Side-chain preferences of a nanobody directed at a DUF2384 protein

The target is a DUF2384 domain-containing protein from Bacillota: MNNEELKHKIHSMASSTLTEEIYISPVGLLMKIGVLSAKDYEDWRCGRVPYLEKVCKANLRKLSFIMKELRAYALENQLKPSWTAYNRWGVKGKKIPLRFSKSGDALIEKAYATHYVANTANNVR

The starting binder is a 123-residue nanobody: EVQLVESGGGVVQPGRSLRLSCAASGFTFSYYFMHWVRQAPGKGLEWIGNIKSRSFIDYNPSLKSLVTISRDDSTNTLYLQMNSLRAEDTAIYYCARNGRPPFGDYPSVPAYWGKGTLVTVSS

Here is the predicted structure of the unmutated complex.
Amino acid sequence: MNNEELKHKIHSMASSTLTEEIYISPVGLLMKIGVLSAKDYEDWRCGRVPYLEKVCKANLRKLSFIMKELRAYALENQLKPSWTAYNRWGVKGKKIPLRFSKSGDALIEKAYATHYVANTANNVR
Amino acid sequence: EVQLVESGGGVVQPGRSLRLSCAASGFTFSYYFMHWVRQAPGKGLEWIGNIKSRSFIDYNPSLKSLVTISRDDSTNTLYLQMNSLRAEDTAIYYCARNGRPPFGDYPSVPAYWGKGTLVTVSS
């Protein structure tokens, strides 16, 4: 899939998400476009995988493109960015943050954890 | 639109087993935690448990030995198996979808409900 086809798919899947939900998550988008399986997501949330990008079916260049296009879509559609915690599932008492990226770079980590929230009448529900 | 339709309720004798089904439509079923909740006559809602996958099932501890929750993502169906039924298991049983998909640390709470199916355990 070339970048132009991927851009169209990202925008289509983002729009489809808003017909069902009040926000778009990068992780949810990766699943919706087929880059991340439900099983691999679960393994990552349980701490069985050291970082999310390791189980994504796309190289880092493509993942960066997807994240950039999602941000562009969010700006075009006046969605509000909202940071959201992603902690390890199945751990009582303490919160153990999960790692998204191979590098662990703080800006990349923040980008993956940022949800884009609809706040206008053009949104579902 | 989100639709949840429970089935399999009815009158059953004590000690017997019953399997309830919930047919889901209008959303990507595999993304969501699904819940079973019941309400006995004259009582409040009692959460039975939820499921995301075969590896992620959580039960009300007081009911864990009596019930099994399962799902089939290929048919968009949620199941509740109940064994050794007693009179106190008489209730309306509700299927419910989680309010949000499991992306981020949002609370796992039932938000969209079916109409329920009545189970009566009686001789």

The site combines target helix residues, including Met31, Tyr41, Glu42 and Arg45, with the strand residue His115 and loops bearing Glu21, Tyr23, Thr84 to Asn87, and Trp89. The nanobody meets it with all three binding loops, CDR1 to CDR3. Numbering is sequential along each chain and follows no antibody scheme.

All structures here are modelled, so every effect on binding is a prediction, not a measurement. Each round edits the best binder so far, called the template, and is compared with it.

1. The binder with Gly104→Leu in CDR3 should bind far less avidly than the template. The glycine backbone hydrogen-bonds to target Tyr86, whereas the variant cannot be placed reliably. The loop may need glycine's small size or conformational freedom here, and Gly104 stays.

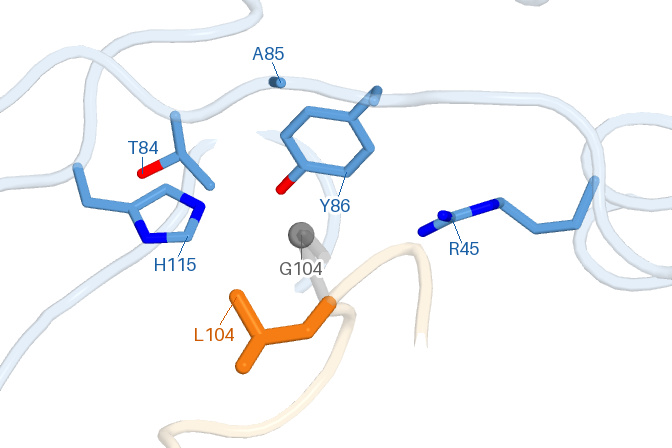
Gly104→Leu near target Arg45, Ala85 and Tyr86, with the old side chain gray, the new one orange and target residues blue. Throughout, dashed lines are the polar contacts of just the one model drawn; the description keeps to bonds found in a majority of the models.

2. The Tyr31→His variant, altered in CDR1, is predicted to lose affinity and is set aside. Tyrosine rests against target Met31, but with histidine the binding geometry is uncertain. A smaller, more polar ring is probably a poorer partner for methionine.

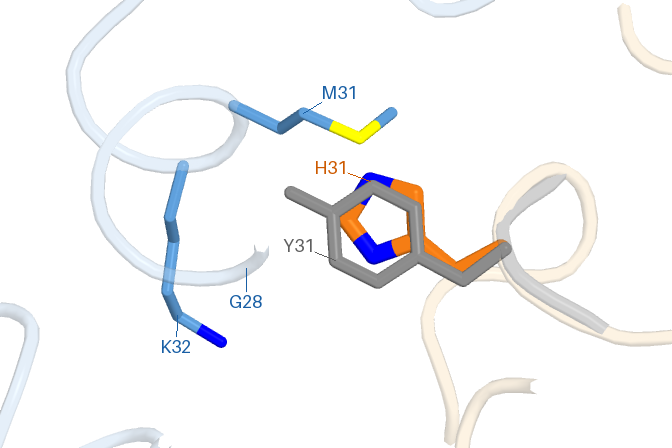
Tyr31→His, overlaid on the template's pose, with target Gly28, Met31 and Lys32.

3. All told, the CDR3 variant Pro102→Gly is expected to bind much more strongly, and it becomes the template. Glycine gives up proline's contact with target Trp89 but keeps the backbone hydrogen bond to target Tyr41, while binder Ser55 gains hydrogen bonds to target Glu42. Releasing proline's backbone constraint plausibly lets the loops settle better.

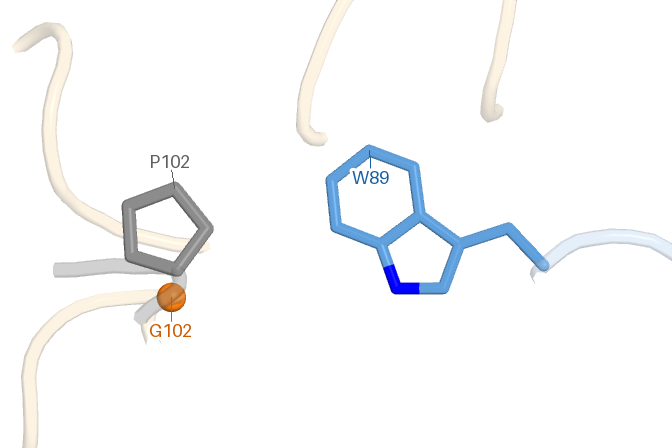
Pro102→Gly beside target Trp89.

4. Asp58→Ile in CDR2 produces far looser predicted binding than the template, which stands. The aspartate has no lasting contact with the target, yet the variant finds no dependable orientation. The contacts do not explain this loss.

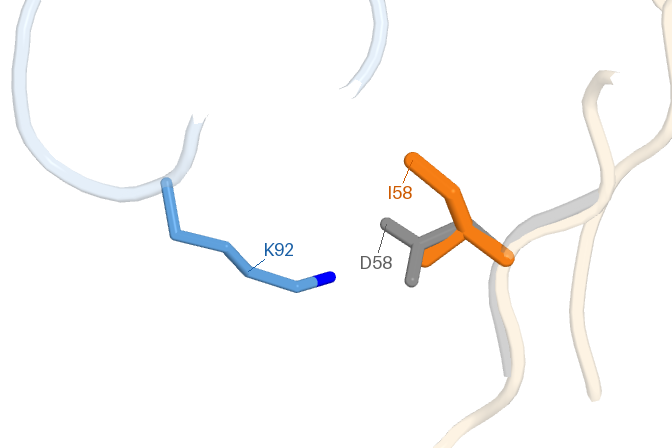
Asp58→Ile, overlaid on the template's pose, with target Lys92.

5. With Phe103→Leu in CDR3, the binder should bind much less avidly, so phenylalanine remains. Its ring lies against target Gly28, Met31 and Tyr41, while the leucine variant has no well-defined placement. This helical surface seems to suit a broad aromatic face better than a branched aliphatic one.

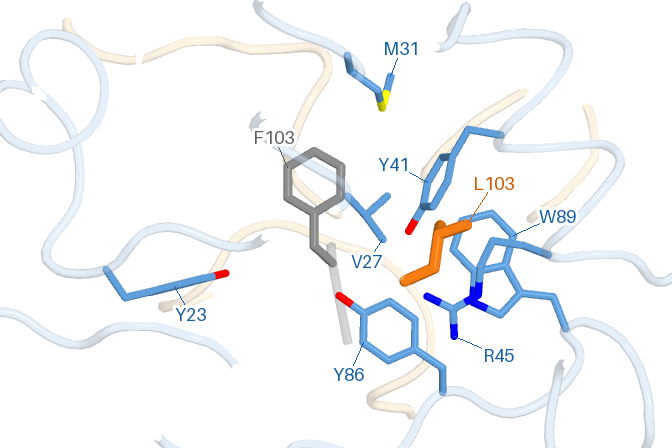
Phe103→Leu, overlaid on the template's pose, among target residues including Val27, Met31 and Tyr41.

6. The CDR1 variant Tyr32→Val loses a great deal of computed affinity and is dropped. Tyrosine only grazes target Glu21 in this template, and valine makes no persistent contact. Lost reach and a missing hydroxyl may contribute, although so light a contact hardly accounts for the effect.

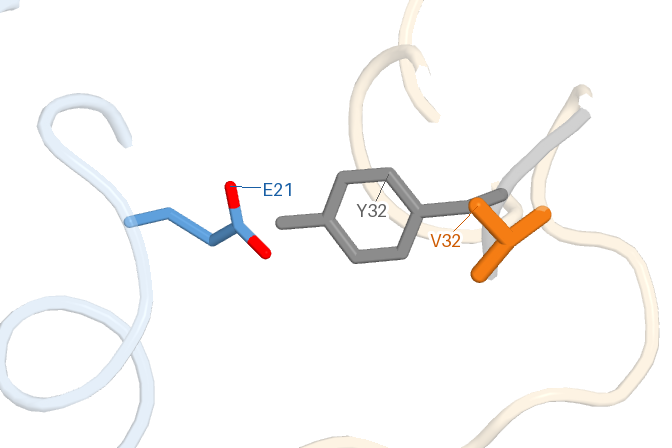
Tyr32→Val beside target Glu21.

7. Overall, the CDR3 variant Tyr106→Ser is predicted to bind far more weakly, leaving the template unchanged. Tyrosine sits against target Thr84 and His115 and hydrogen-bonds to the latter; with serine, no convincing complex emerges. Serine retains a hydroxyl but presumably lacks the length and surface to do either job.

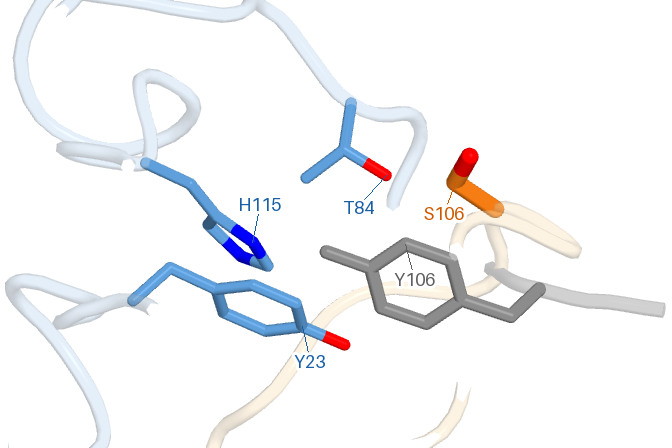
Tyr106→Ser with target Tyr23, Thr84 and His115.

8. Compared with the template, Asp105→Gln in CDR3 gives much looser modelled binding and is not kept. Aspartate forms a salt bridge with target Arg45, nestles along target Ala85 to Asn87, and hydrogen-bonds to both ends of that stretch. The variant's position is unresolved, suggesting that a longer, neutral side chain fits this polar network poorly.

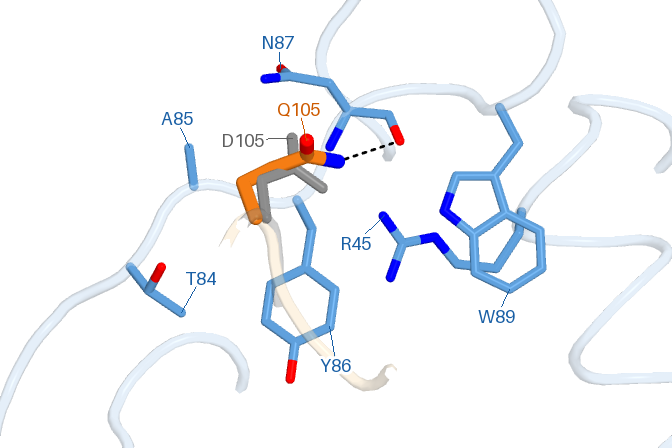
Asp105→Gln with target Arg45, Thr84 to Asn87, and Trp89.

9. The binder with Tyr32→Arg, Phe103→His, Asp105→Gly and Tyr106→Phe should bind far less avidly than the template, and no edit is retained. It cannot be positioned with confidence. The CDR3 edits remove the charge facing target Arg45 and the hydroxyl facing target His115, and make the ring beside target Met31 more polar. Any of these, or the new CDR1 charge, could contribute.

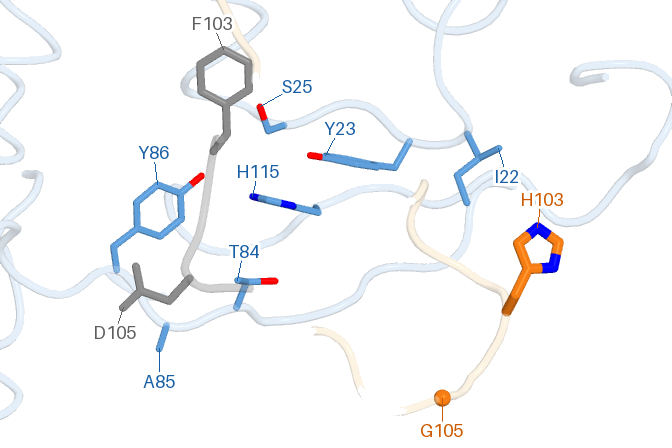
Phe103→His and Asp105→Gly, overlaid on the template's pose, with target residues including Tyr23, Tyr86 and His115.

10. The variant combining Tyr31→Glu, Tyr32→Lys, Ser55→Arg and Gly102→Trp is expected to lose affinity heavily and is discarded. In the template, the tyrosines brush the target, Ser55 hydrogen-bonds to target Glu42, and the Gly102 backbone bonds to target Tyr41. The variant has no clear binding mode, and the effects of its new charges and bulk cannot be separated.

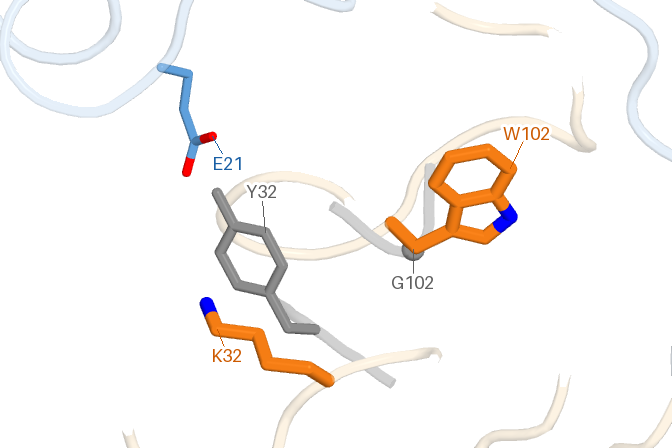
Gly102→Trp and Tyr32→Lys with target Glu21.

11. On balance, the CDR3 variant Arg100→Glu is computed to bind much more weakly, so arginine stays. Arginine leans on target Tyr23, whereas the glutamate variant lacks a trustworthy fit. A long cationic side chain may suit that aromatic ring, and an acid might also be repelled by target Glu21.

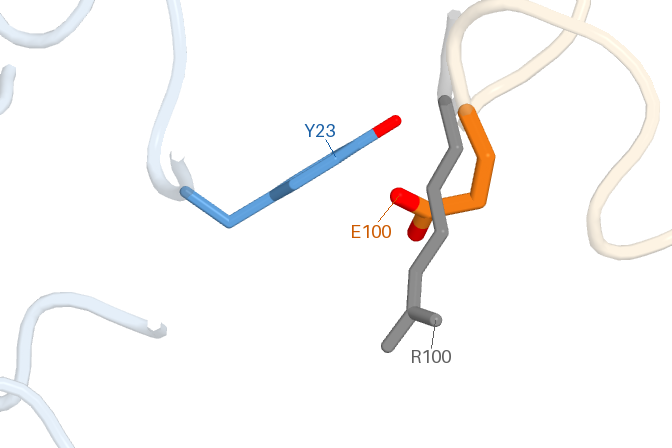
Arg100→Glu, overlaid on the template's pose, beside target Tyr23.

12. Phe56→Thr in CDR2 produces tighter predicted binding and is carried forward. Phenylalanine contacts target Trp89 and Gly90, while threonine touches only Trp89. A compact, polar residue may be easier to accommodate, but no new contact explains the gain.

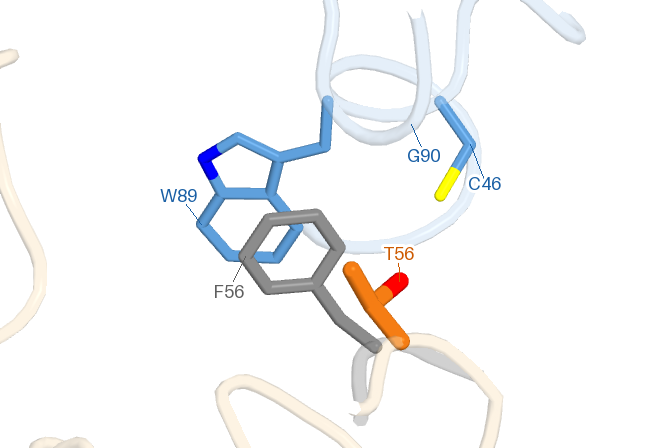
Phe56→Thr with target Cys46, Trp89 and Gly90.

13. The binder with Tyr31→Phe, Ser53→Gly, Gly99→Lys and Gly102→Ile should bind more avidly, and all four edits enter the template. Phe31 keeps the contact with target Met31 and adds target Lys32. Ile102 retains the backbone bond to target Tyr41, adds one to target Arg45, and fits against target Tyr41 and Trp89. Gly53 loses serine's hydrogen bond to target Glu42, which binder Thr56 now engages. Lys99, like the glycine before it, has no stable target partner, and binder Arg100 leaves target Tyr23. Added nonpolar packing is a plausible cause, but no single edit can be credited.

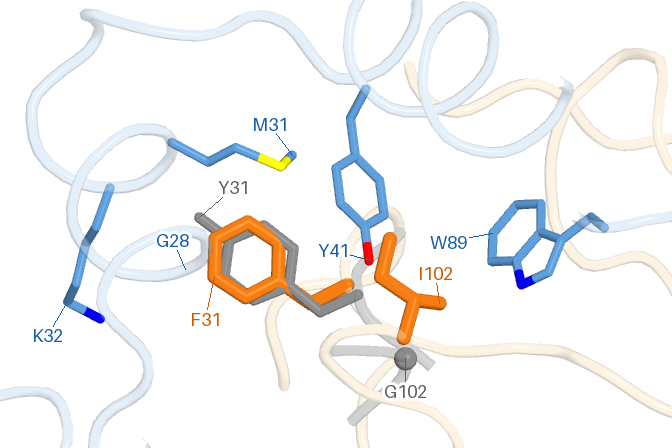
Gly102→Ile and Tyr31→Phe with target Gly28, Met31, Lys32, Tyr41 and Trp89.

14. The variant with Phe31→Tyr, Pro101→Gly, Tyr106→Asp and Val109→Asp suffers a large predicted loss of affinity and is not adopted. The nanobody docks differently, with its residue 31 moving from target Met31 and Lys32 to Ile22 and the target's C-terminal end. Gly101 loses proline's contacts with target Glu21 and Tyr23, Asp106 trades target Tyr23, Thr84 and His115 for Ala85 and Asn87, and Asp109 forms a new salt bridge with target Lys95. These contacts apparently fail to compensate for the original arrangement.

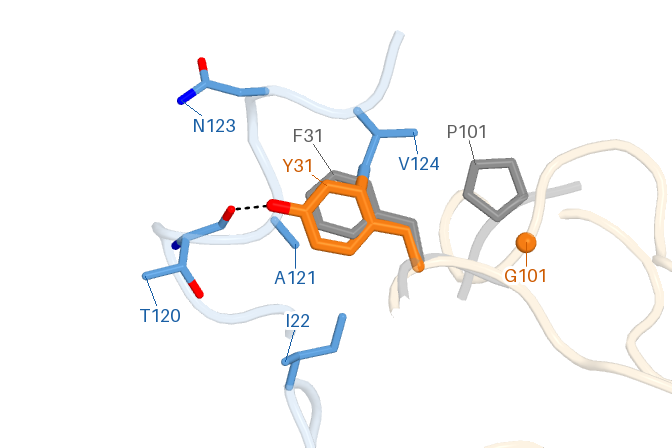
Phe31→Tyr and Pro101→Gly, with the template overlaid on the new pose, near target Ile22, Thr120, Ala121 and Val124.

15. All told, the Asp105→Tyr variant is expected to bind more weakly, and aspartate is kept. The backbone bond to target Ala85 survives, and new backbone bonds link Tyr105 to target Thr84 and binder Gly104 to target Arg45. However, the salt bridge and the bonds to target Asn87 disappear, and binder Tyr106 loses target Thr84 and His115. The bulky ring thus seems to unsettle its neighbour as well.

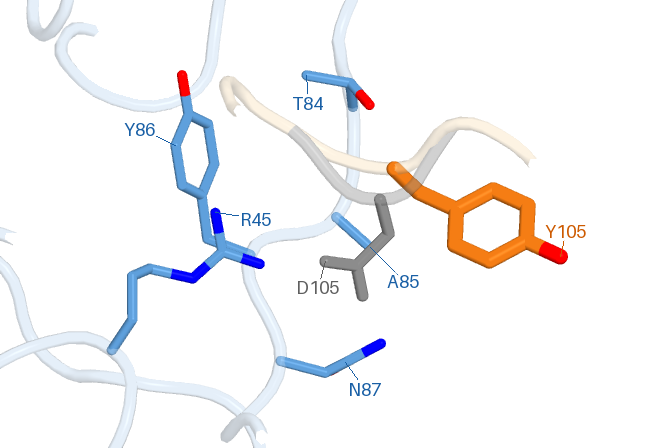
Asp105→Tyr with target Arg45 and Thr84 to Asn87.

16. Ser55→Thr in CDR2 produces roughly equivalent computed binding, and the template keeps serine. Both residues hydrogen-bond to target Glu42 and Arg48. The shared hydroxyl and backbone probably do the work, with the extra methyl group tolerated.

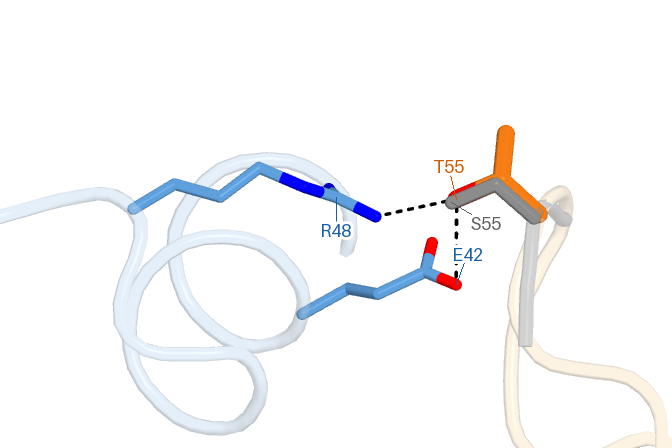
Ser55→Thr with target Glu42 and Arg48.

17. The binder with Gly53→Phe, Ser55→Arg, Ile102→Phe and Asp105→Asn should bind far less avidly than the template. Phe53 gains packing against target Ala38 and Glu42, and Phe102 keeps isoleucine's partners. Arg55, however, loses the side-chain bonds to target Glu42 and Arg48, and Asn105 reduces the salt bridge with target Arg45 to a hydrogen bond. Elsewhere, binder Thr28 and Gly104 gain hydrogen bonds, while binder Arg54 releases target Glu42 and binder Tyr106 leaves target Thr84. Weakened polar anchoring may be responsible, though no edit is isolated.

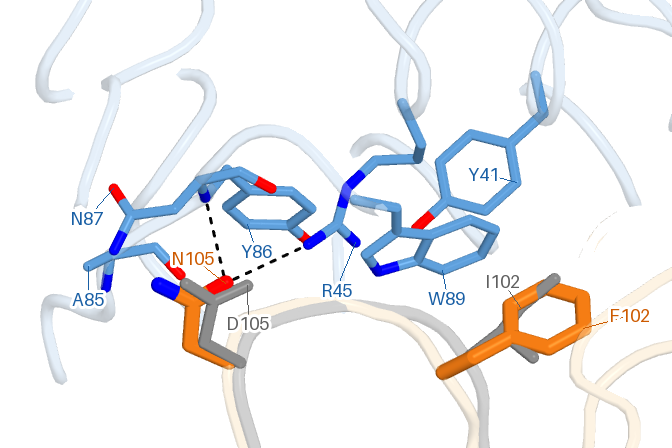
Asp105→Asn and Ile102→Phe with target residues including Tyr41, Arg45, Asn87 and Trp89.

The highest-ranked design is that of round 13, which is predicted to bind far more strongly than the start. It carries Tyr31→Phe, Ser53→Gly, Phe56→Thr, Gly99→Lys and, by way of glycine, Pro102→Ile.

Its sequence is: EVQLVESGGGVVQPGRSLRLSCAASGFTFSFYFMHWVRQAPGKGLEWIGNIKGRSTIDYNPSLKSLVTISRDDSTNTLYLQMNSLRAEDTAIYYCARNKRPIFGDYPSVPAYWGKGTLVTVSS

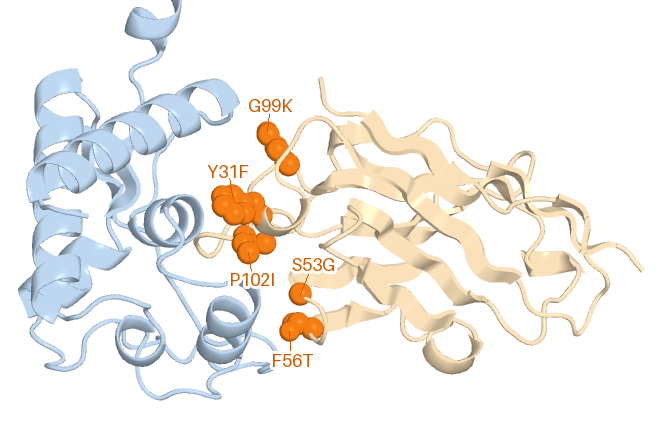
The final complex, with the target pale blue, the binder pale orange and side chains that differ from the start as orange spheres.

The predictions favor an interface carried by binder residues 103 to 106: phenylalanine against target Met31 and Tyr41, glycine beside target Tyr86, aspartate linking target Arg45 and Asn87, and tyrosine reaching target His115. At binder position 102, glycine is much preferred to proline, and isoleucine in the best combination adds packing against target Tyr41 and Trp89.

Around this core, the favored binder has an aromatic ring at 31 against target Met31, tyrosine at 32 near target Glu21, and small hydroxyl-bearing residues at 55 and 56 beside target Glu42. The models argue against shrinking binder residues 32, 103 or 106, enlarging 104, removing the charge at 105, or placing histidine at 31 or an acid at 100. They also disfavor isoleucine in place of binder Asp58, so a position without steady target contact is not necessarily free to change.